A lone phenylalanine sits among the valines and isoleucine of a small hydrophobic patch, flanked by acidic side chains. This helical surface belongs to our target, an RNA polymerase sigma factor 70 region 4 type 2 domain-containing protein from Myxococcota. All structures and binding effects described here are predictions, not measurements.

Target: MANDEVSPAVCTAEQLVDRHIQFIGRYLRNLGVPEADVEDAVQVVFVTATRKLASIERGAERAFLIAVAMRVASKSRRALGRRREVLDETLLDQRDPAPPPDELAAQRHARATLDTILNEMPLEFRSVLVLSDIEELRMAEIAALLGIPLGTASSRLRRAREDFHARVRRYQLTNGLRRHDEEQER

Starting minibinder: MKDKKIEELLDEFLESFKKSSSARRKLLRASPDDRDPGFKNYYLERIKFFESVLKKFENSSFPGDLFEELKELVKVNLKLVRYYFKEFLERNRR

A model of the two together, with the target as the first chain:
Amino acid sequence: MANDEVSPAVCTAEQLVDRHIQFIGRYLRNLGVPEADVEDAVQVVFVTATRKLASIERGAERAFLIAVAMRVASKSRRALGRRREVLDETLLDQRDPAPPPDELAAQRHARATLDTILNEMPLEFRSVLVLSDIEELRMAEIAALLGIPLGTASSRLRRAREDFHARVRRYQLTNGLRRHDEEQER
Amino acid sequence: MKDKKIEELLDEFLESFKKSSSARRKLLRASPDDRDPGFKNYYLERIKFFESVLKKFENSSFPGDLFEELKELVKVNLKLVRYYFKEFLERNRR
Repeated sequence: MANDEVSPAVCTAEQLVDRHIQFIGRYLRNLGVPEADVEDAVQVVFVTATRKLASIERGAERAFLIAVAMRVASKSRRALGRRREVLDETLLDQRDPAPPPDELAAQRHARATLDTILNEMPLEFRSVLVLSDIEELRMAEIAALLGIPLGTASSRLRRAREDFHARVRRYQLTNGLRRHDEEQER
Repeated sequence: MKDKKIEELLDEFLESFKKSSSARRKLLRASPDDRDPGFKNYYLERIKFFESVLKKFENSSFPGDLFEELKELVKVNLKLVRYYFKEFLERNRR
């Protein structure tokens, strides 16, 4: 029997990876980092944490990683904006016909729509929405992780939910009008 | 002189890291489905690279916090690549 085994008092860089890689990967994806970029984004987060390991206070490891992940996601969003501008200019001359309806195509369309909505939200709204509604963290923990007062975190979540629901309603109204027109023509 | 060798190892690591970091993105752009056999080779080559660099660090004995930090960077990168290789294999098992 392991008697008097001490919990690791020192957090090594490898322990940070073991404990947080799954969460950080999920968090970056939920912040809008494309799947193609997630591995590189995760690498940047943990390389940064390794280089600054001595600066990370005990118990603040997850907060540090989240702060780096936010900066990485912000850079990714700016790079995606530039990439989309170039792609949109090209696609304006190449319109695809509507795909035949099937369950897989509908699922891909719904996912693309959700991504579009989330990518247009301010990143700080998207972050608190992810931490609360996807990762199911309590407000006190979210406030600590983001380094903001509890009231600020609660207010931001409320506004983020309102922003998200308003965007969803606008999409539903546009999509509902399109389906209504198609049914009348038939 | 020993500091010079550590700097050369760091330069080798950083240069290979930059090239490897972009190589995966190009592969995904050419084949958005990550089931291409080129991904398996990418992960295996990255694992071999970090294992080789780690062995060089383990066969070297330099005093100081910089050497230990660089060794930790290599260990972290090896752990990350192994994690994503495992996920790639699990995804492609089905």

That phenylalanine is the target's Phe46. The binder's third helix lays Val76 and Leu80 on the surrounding patch, while its first helix faces the target's Glu39 and Asp40. Each round alters the parent sequence, the best design so far.

## Round 1: positions 17, 21 and 76

Assuming the binder acquires F17S, S21Y and V76H, the predicted complex is far less stable, with no reliable binding pose. In the parent, Phe17 rests on target Gln43, Ser21 hydrogen-bonds to target Asp40, and Val76 covers target Ala13 and Val17. A larger, polar histidine may fit that hydrophobic spot poorly, but any of the swaps could be responsible.

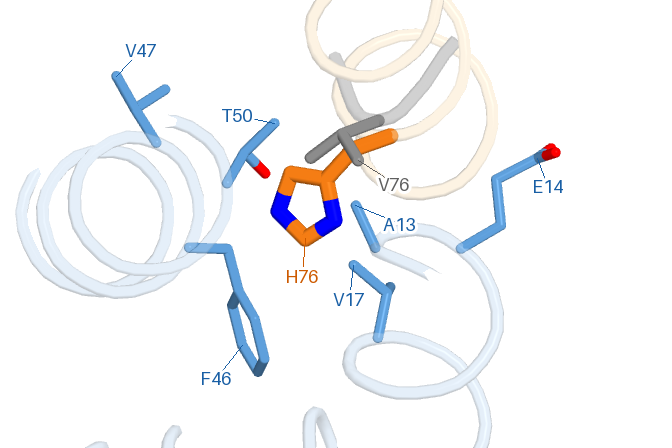
V76H overlaid on the parent's pose near target Ala13, Val17 and Phe46, with the old side chain gray, the new orange and target residues blue. These views use one predicted model apiece and draw its polar contacts as dashes; some don't hold up in repeat predictions, and the text doesn't count them.

## Round 2: positions 24 and 28

Summary for R24Q and L28K: a predicted setback. Binder Arg24 packs against target Glu39, forms a salt bridge with it, and hydrogen-bonds to the backbone of target Ala36. Neutral glutamine manages only a hydrogen bond to Glu39. Lys28 merely grazes Ala36, where leucine packed, and binder Ser21 loses its bond to target Asp40.

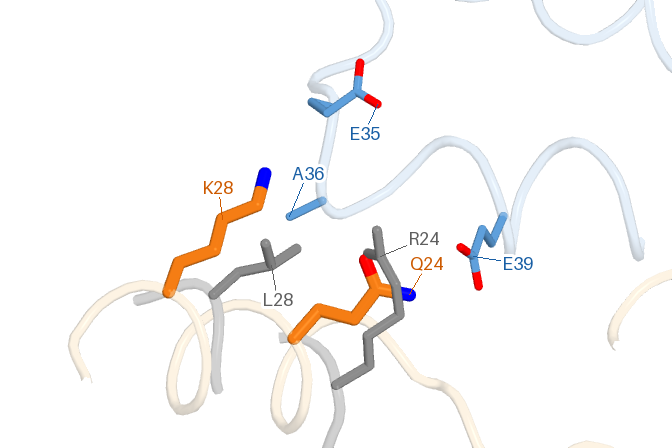
R24Q and L28K near target Glu35, Ala36 and Glu39, with the old binder overlaid on the new pose.

## Round 3: positions 50, 72 and 73

If F50Q, E72H and L73N are tested, they should come out far behind the parent. No dependable pose emerges. Binder Leu73 normally lies against target Val47, Thr50 and Arg51, a surface that polar asparagine probably covers badly. Binder Phe50 has no steady target contact, though replacing it might disturb the fold.

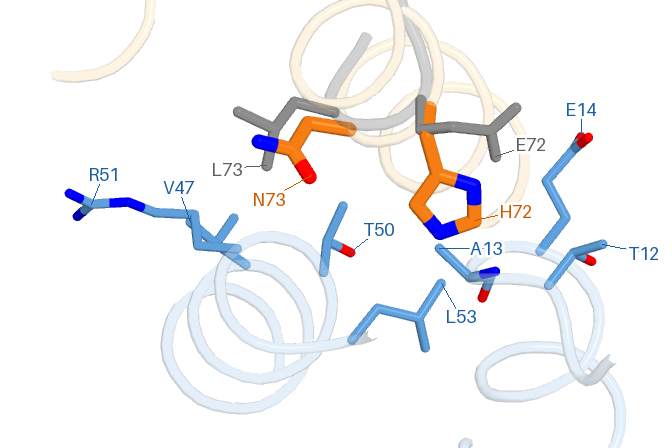
L73N and E72H overlaid on the parent's pose near target Glu14, Val47, Thr50 and Arg51.

## Round 4: positions 28, 75 and 79

As a result of L28R, K75R and K79R, predicted affinity is neither gained nor lost. Binder Arg28 and Arg75 preserve the packing on target Ala36 and Glu14, respectively. Arg79 adds a salt bridge with target Glu14 to the one with Asp18, but leaves Val17. Extra charge pairing brings no net benefit here, and the parent stays.

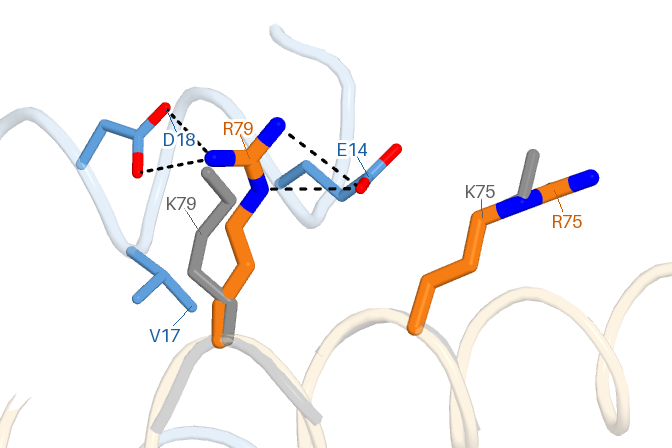
K79R and K75R beside target Glu14, Val17 and Asp18.

## Round 5: positions 76 and 79

Modeling suggests that, upon V76L and K79V, the binder loses much of its affinity, and no convincing pose remains. Leucine may crowd the space Val76 fills beside target Ala13 and Val17. Valine at 79 is probably too short to replace lysine's stretch along target Glu14, Val17 and Asp18.

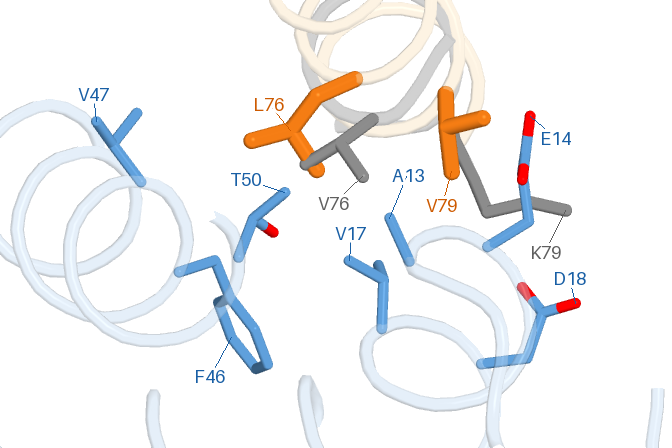
V76L and K79V near target Ala13, Glu14, Val17 and Asp18.

## Round 6: positions 17 and 72

With F17M and E72D, the complex is expected to be more stable. Flexible Met17 keeps the contact with target Gln43 and also reaches Val47. Binder Glu72 sat near target Glu14, a like charge; the shorter aspartate packs on target Ala13 instead, plausibly easing repulsion. Binder Val76 also gains contact with target Phe46. Both swaps enter the parent sequence.

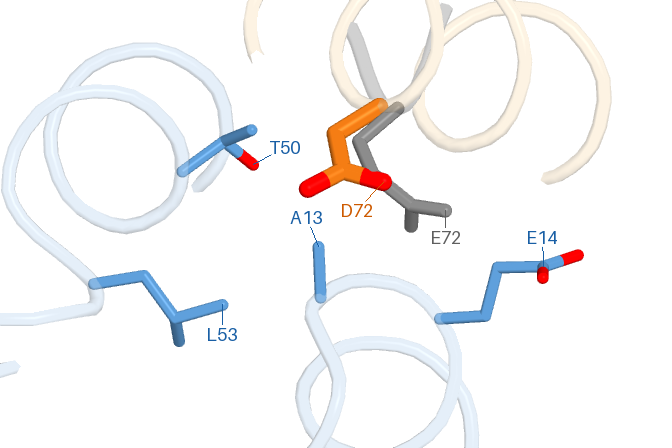
E72D near target Ala13, Glu14, Thr50 and Leu53.

## Round 7: positions 24, 69 and 84

Summary for R24K, E69F and Y84H: a large predicted setback. Lys24 keeps the positive charge yet scarcely reaches target Glu39, suggesting that arginine's length and broad hydrogen-bonding tip matter. Phe69 packs on target Thr50 and Arg51 but forfeits glutamate's salt bridge with Arg51. His84 touches target Glu39 without reaching Val42 as tyrosine did.

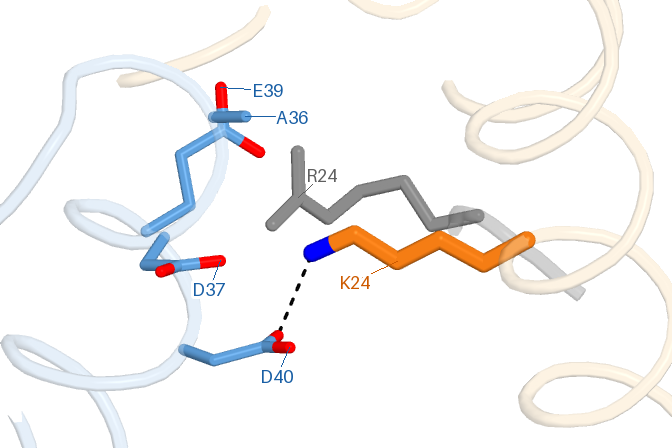
R24K near target Ala36, Asp37, Glu39 and Asp40.

## Round 8: positions 8, 17 and 41

A design carrying E8K, M17N and N41K should come out ahead of the parent. The contacts do not explain this: Asn17 only brushes target Gln43, giving up methionine's packing, and neither lysine steadily touches the target. Added positive charge might complement the acidic site from a distance. All three swaps carry forward.

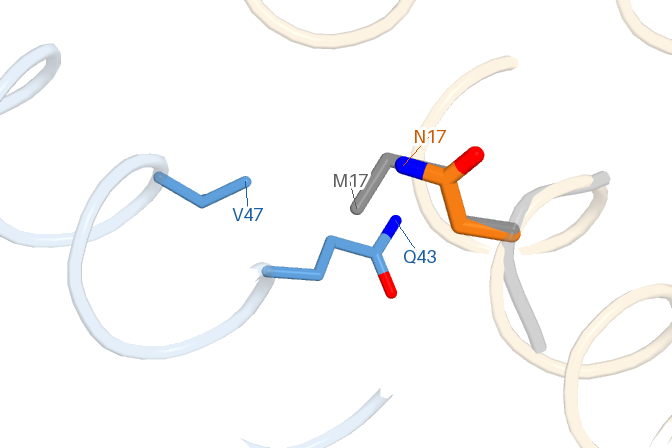
M17N beside target Gln43 and Val47.

## Round 9: positions 73 and 79

As a result of L73F and K79R, predicted affinity is lost. Phe73 meets the same target residues as leucine, and Arg79 again bridges target Glu14 and Asp18. Farther along, binder Tyr83 and Tyr84 lose target Gln22 and Val42, respectively. Since K79R was tolerated in round 4, suspicion falls on the bulky ring, which may shift the helix.

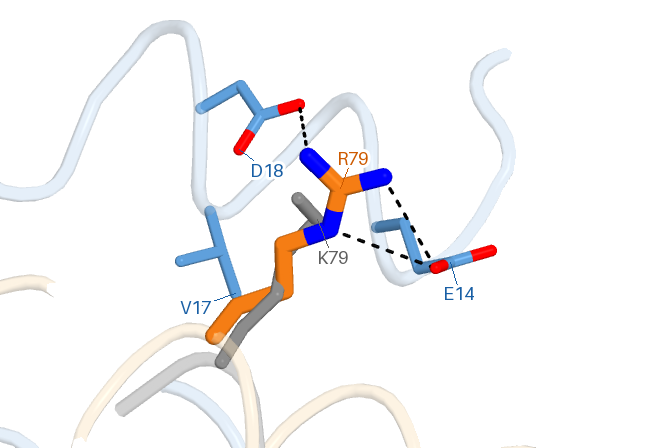
K79R beside target Glu14, Val17 and Asp18.

## Round 10: positions 25, 73 and 79

Modeling suggests that, upon R25K, L73E and K79Y, the binder loses a great deal of affinity. Lys25 retains a salt bridge with target Asp37, and Tyr79 trades its salt bridge to target Asp18 for a hydrogen bond. Glu73 pairs with target Arg51, but leucine's packing on Thr50 and Arg51 disappears, as does binder Glu69's bridge to that arginine. The new pair apparently replaces an old one while sacrificing hydrophobic cover.

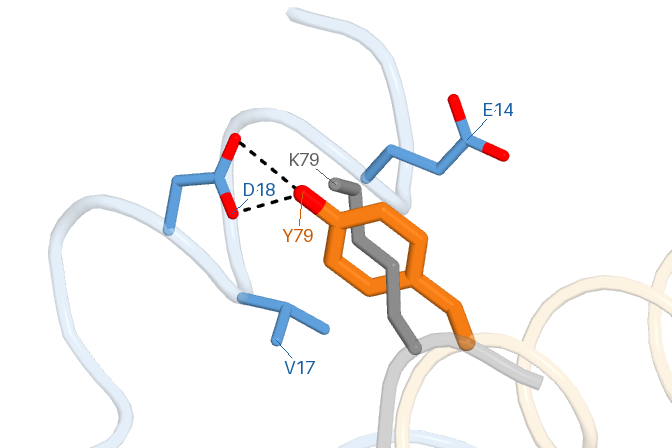
K79Y beside target Glu14, Val17 and Asp18.

## Round 11: positions 63 and 65

Assuming the binder acquires P63T and D65P, the modeled complex is more stable. Neither position steadily contacts the target, before or after. Position 63 lies in a loop and 65 at the start of the third helix, where proline is often comfortable, so the benefit may come through the binder's own shape. This becomes the parent sequence.

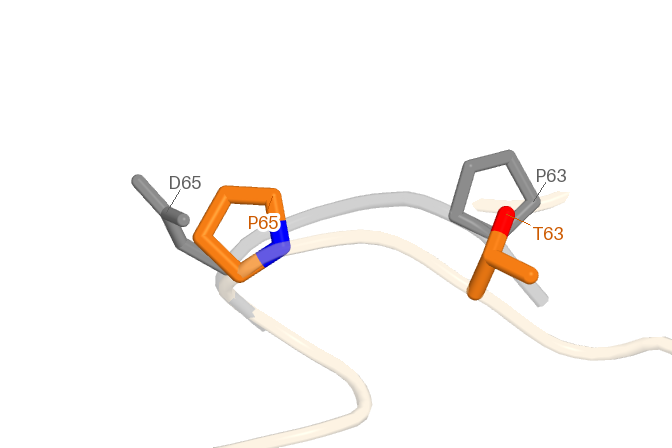
P63T and D65P, with no target residue close enough to draw.

## Round 12: positions 24 and 83

Summary for R24V and Y83R: a severe predicted setback. In this parent, Arg24 bridges both target Glu39 and Asp40 and bonds to the Ala36 backbone. Short, nonpolar valine keeps none of this. Arg83 still packs on target Ile21, so position 24 is the likelier cause.

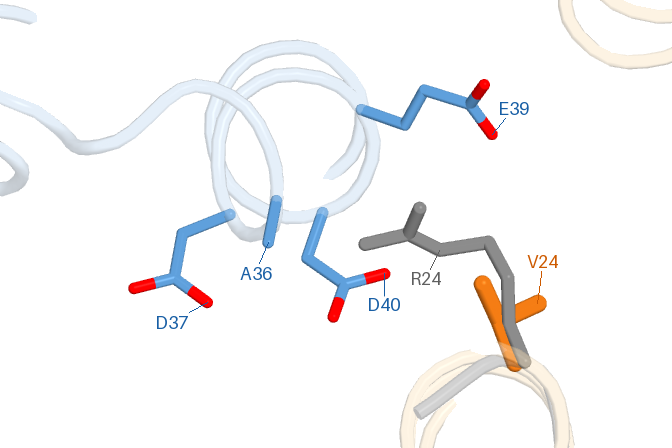
R24V near target Ala36, Asp37, Glu39 and Asp40.

## Round 13: positions 10, 17 and 84

If L10A, N17T and Y84T are tested, they should finish well behind the parent. Each shortens a binder side chain. Ala10 loses a faint contact with target Arg51. Asn17, which in this parent packs on and hydrogen-bonds to target Gln43, gives way to a threonine that hardly touches it. Thr84, like histidine earlier, misses target Val42.

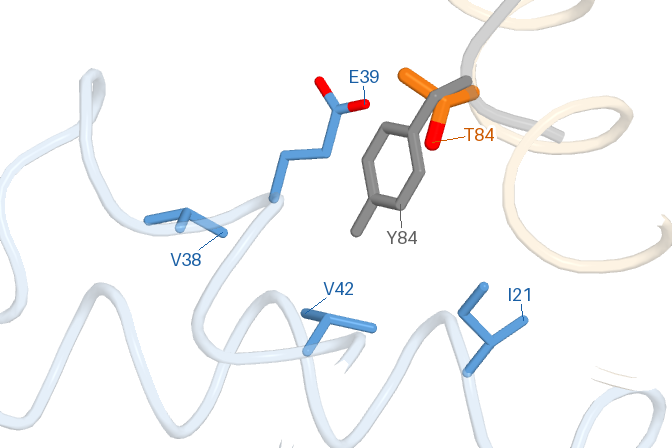
Y84T near target Ile21, Val38, Glu39 and Val42.

## Round 14: positions 25, 79 and 91

After R25H, K79W and R91H, computed affinity is essentially unchanged. His25 hydrogen-bonds to target Asp40, which arginine only skimmed, and position 91 stays clear of the target. Trp79 gives up the salt bridge with target Asp18 but extends to Ile21, while binder Leu80 loses that contact. Gains and losses seem to cancel, and the parent stays.

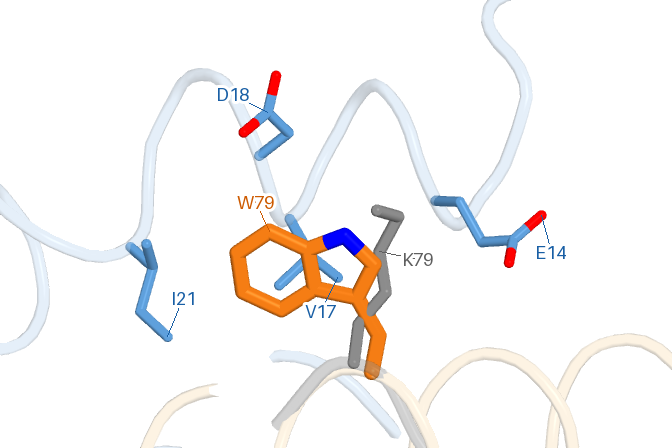
K79W beside target Glu14, Val17, Asp18 and Ile21.

## Round 15: positions 24 and 83

Modeling suggests that, upon R24Y and Y83Q, affinity drops sharply. Tyr24 packs on and hydrogen-bonds to target Glu39 but cannot form arginine's salt bridges. Gln83 makes only glancing contact with target Ile21, and binder Asn17 loses its bond to target Gln43. Both the acidic edge and the hydrophobic patch appear less well served.

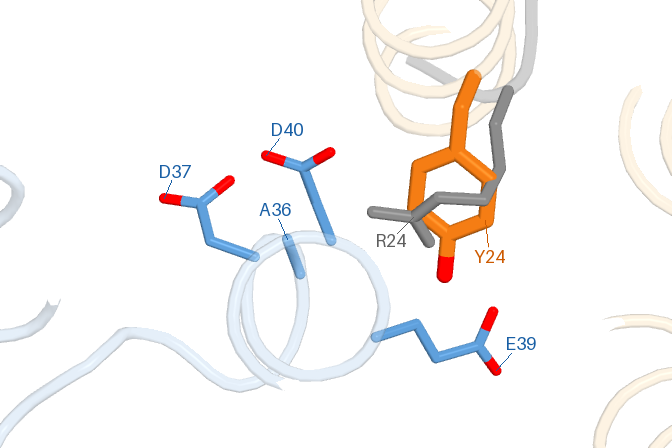
R24Y near target Ala36, Asp37, Glu39 and Asp40.

## What the target wants

The best design comes from round 11 and is predicted to bind far better than the start, with a confident interface. It carries E8K, F17N, N41K, P63T, D65P and E72D.

Final minibinder: MKDKKIEKLLDEFLESNKKSSSARRKLLRASPDDRDPGFKKYYLERIKFFESVLKKFENSSFTGPLFEELKDLVKVNLKLVRYYFKEFLERNRR

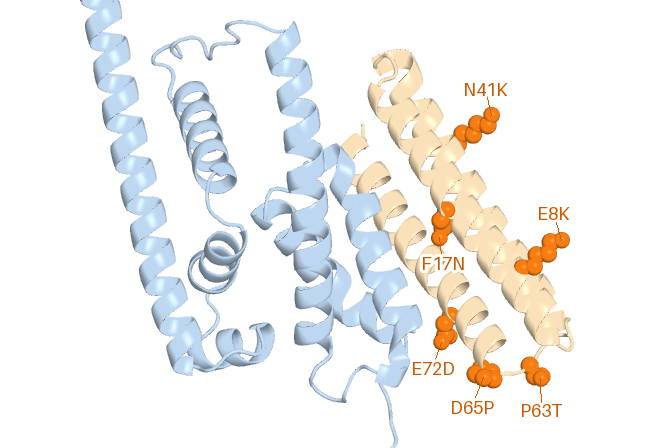
The final complex, with the target pale blue, the binder pale orange and side chains that differ from the start as orange spheres.

Because swaps always came in groups, lessons about single positions are inferences. The predictions favor a hydrophobic stripe of well-matched sizes on the binder: Leu73 on target Val47, Thr50 and Arg51; Val76 on target Ala13, Val17 and Phe46; and Leu80, never varied, in the middle of the patch. Binder Tyr83 and Tyr84 extend this cover to target Ile21 and Val42.

Around that stripe, they favor binder Arg24 against target Glu39 and Asp40, Glu69 opposite target Arg51, and a short Asp72 beside target Ala13. Binder Asn17 and Asn77 hydrogen-bond to target Gln43, as Ser21 and Tyr43 do to its acidic neighbors. Position 79 seems to need reach more than charge, with lysine, arginine and tryptophan all appearing in designs that hold their ground.

The models argue against replacing Arg24, putting polar or larger side chains at 73 or 76, or shrinking 79, 83 or 84. An added salt bridge is no guarantee of better predicted binding, and changes away from the interface can still help.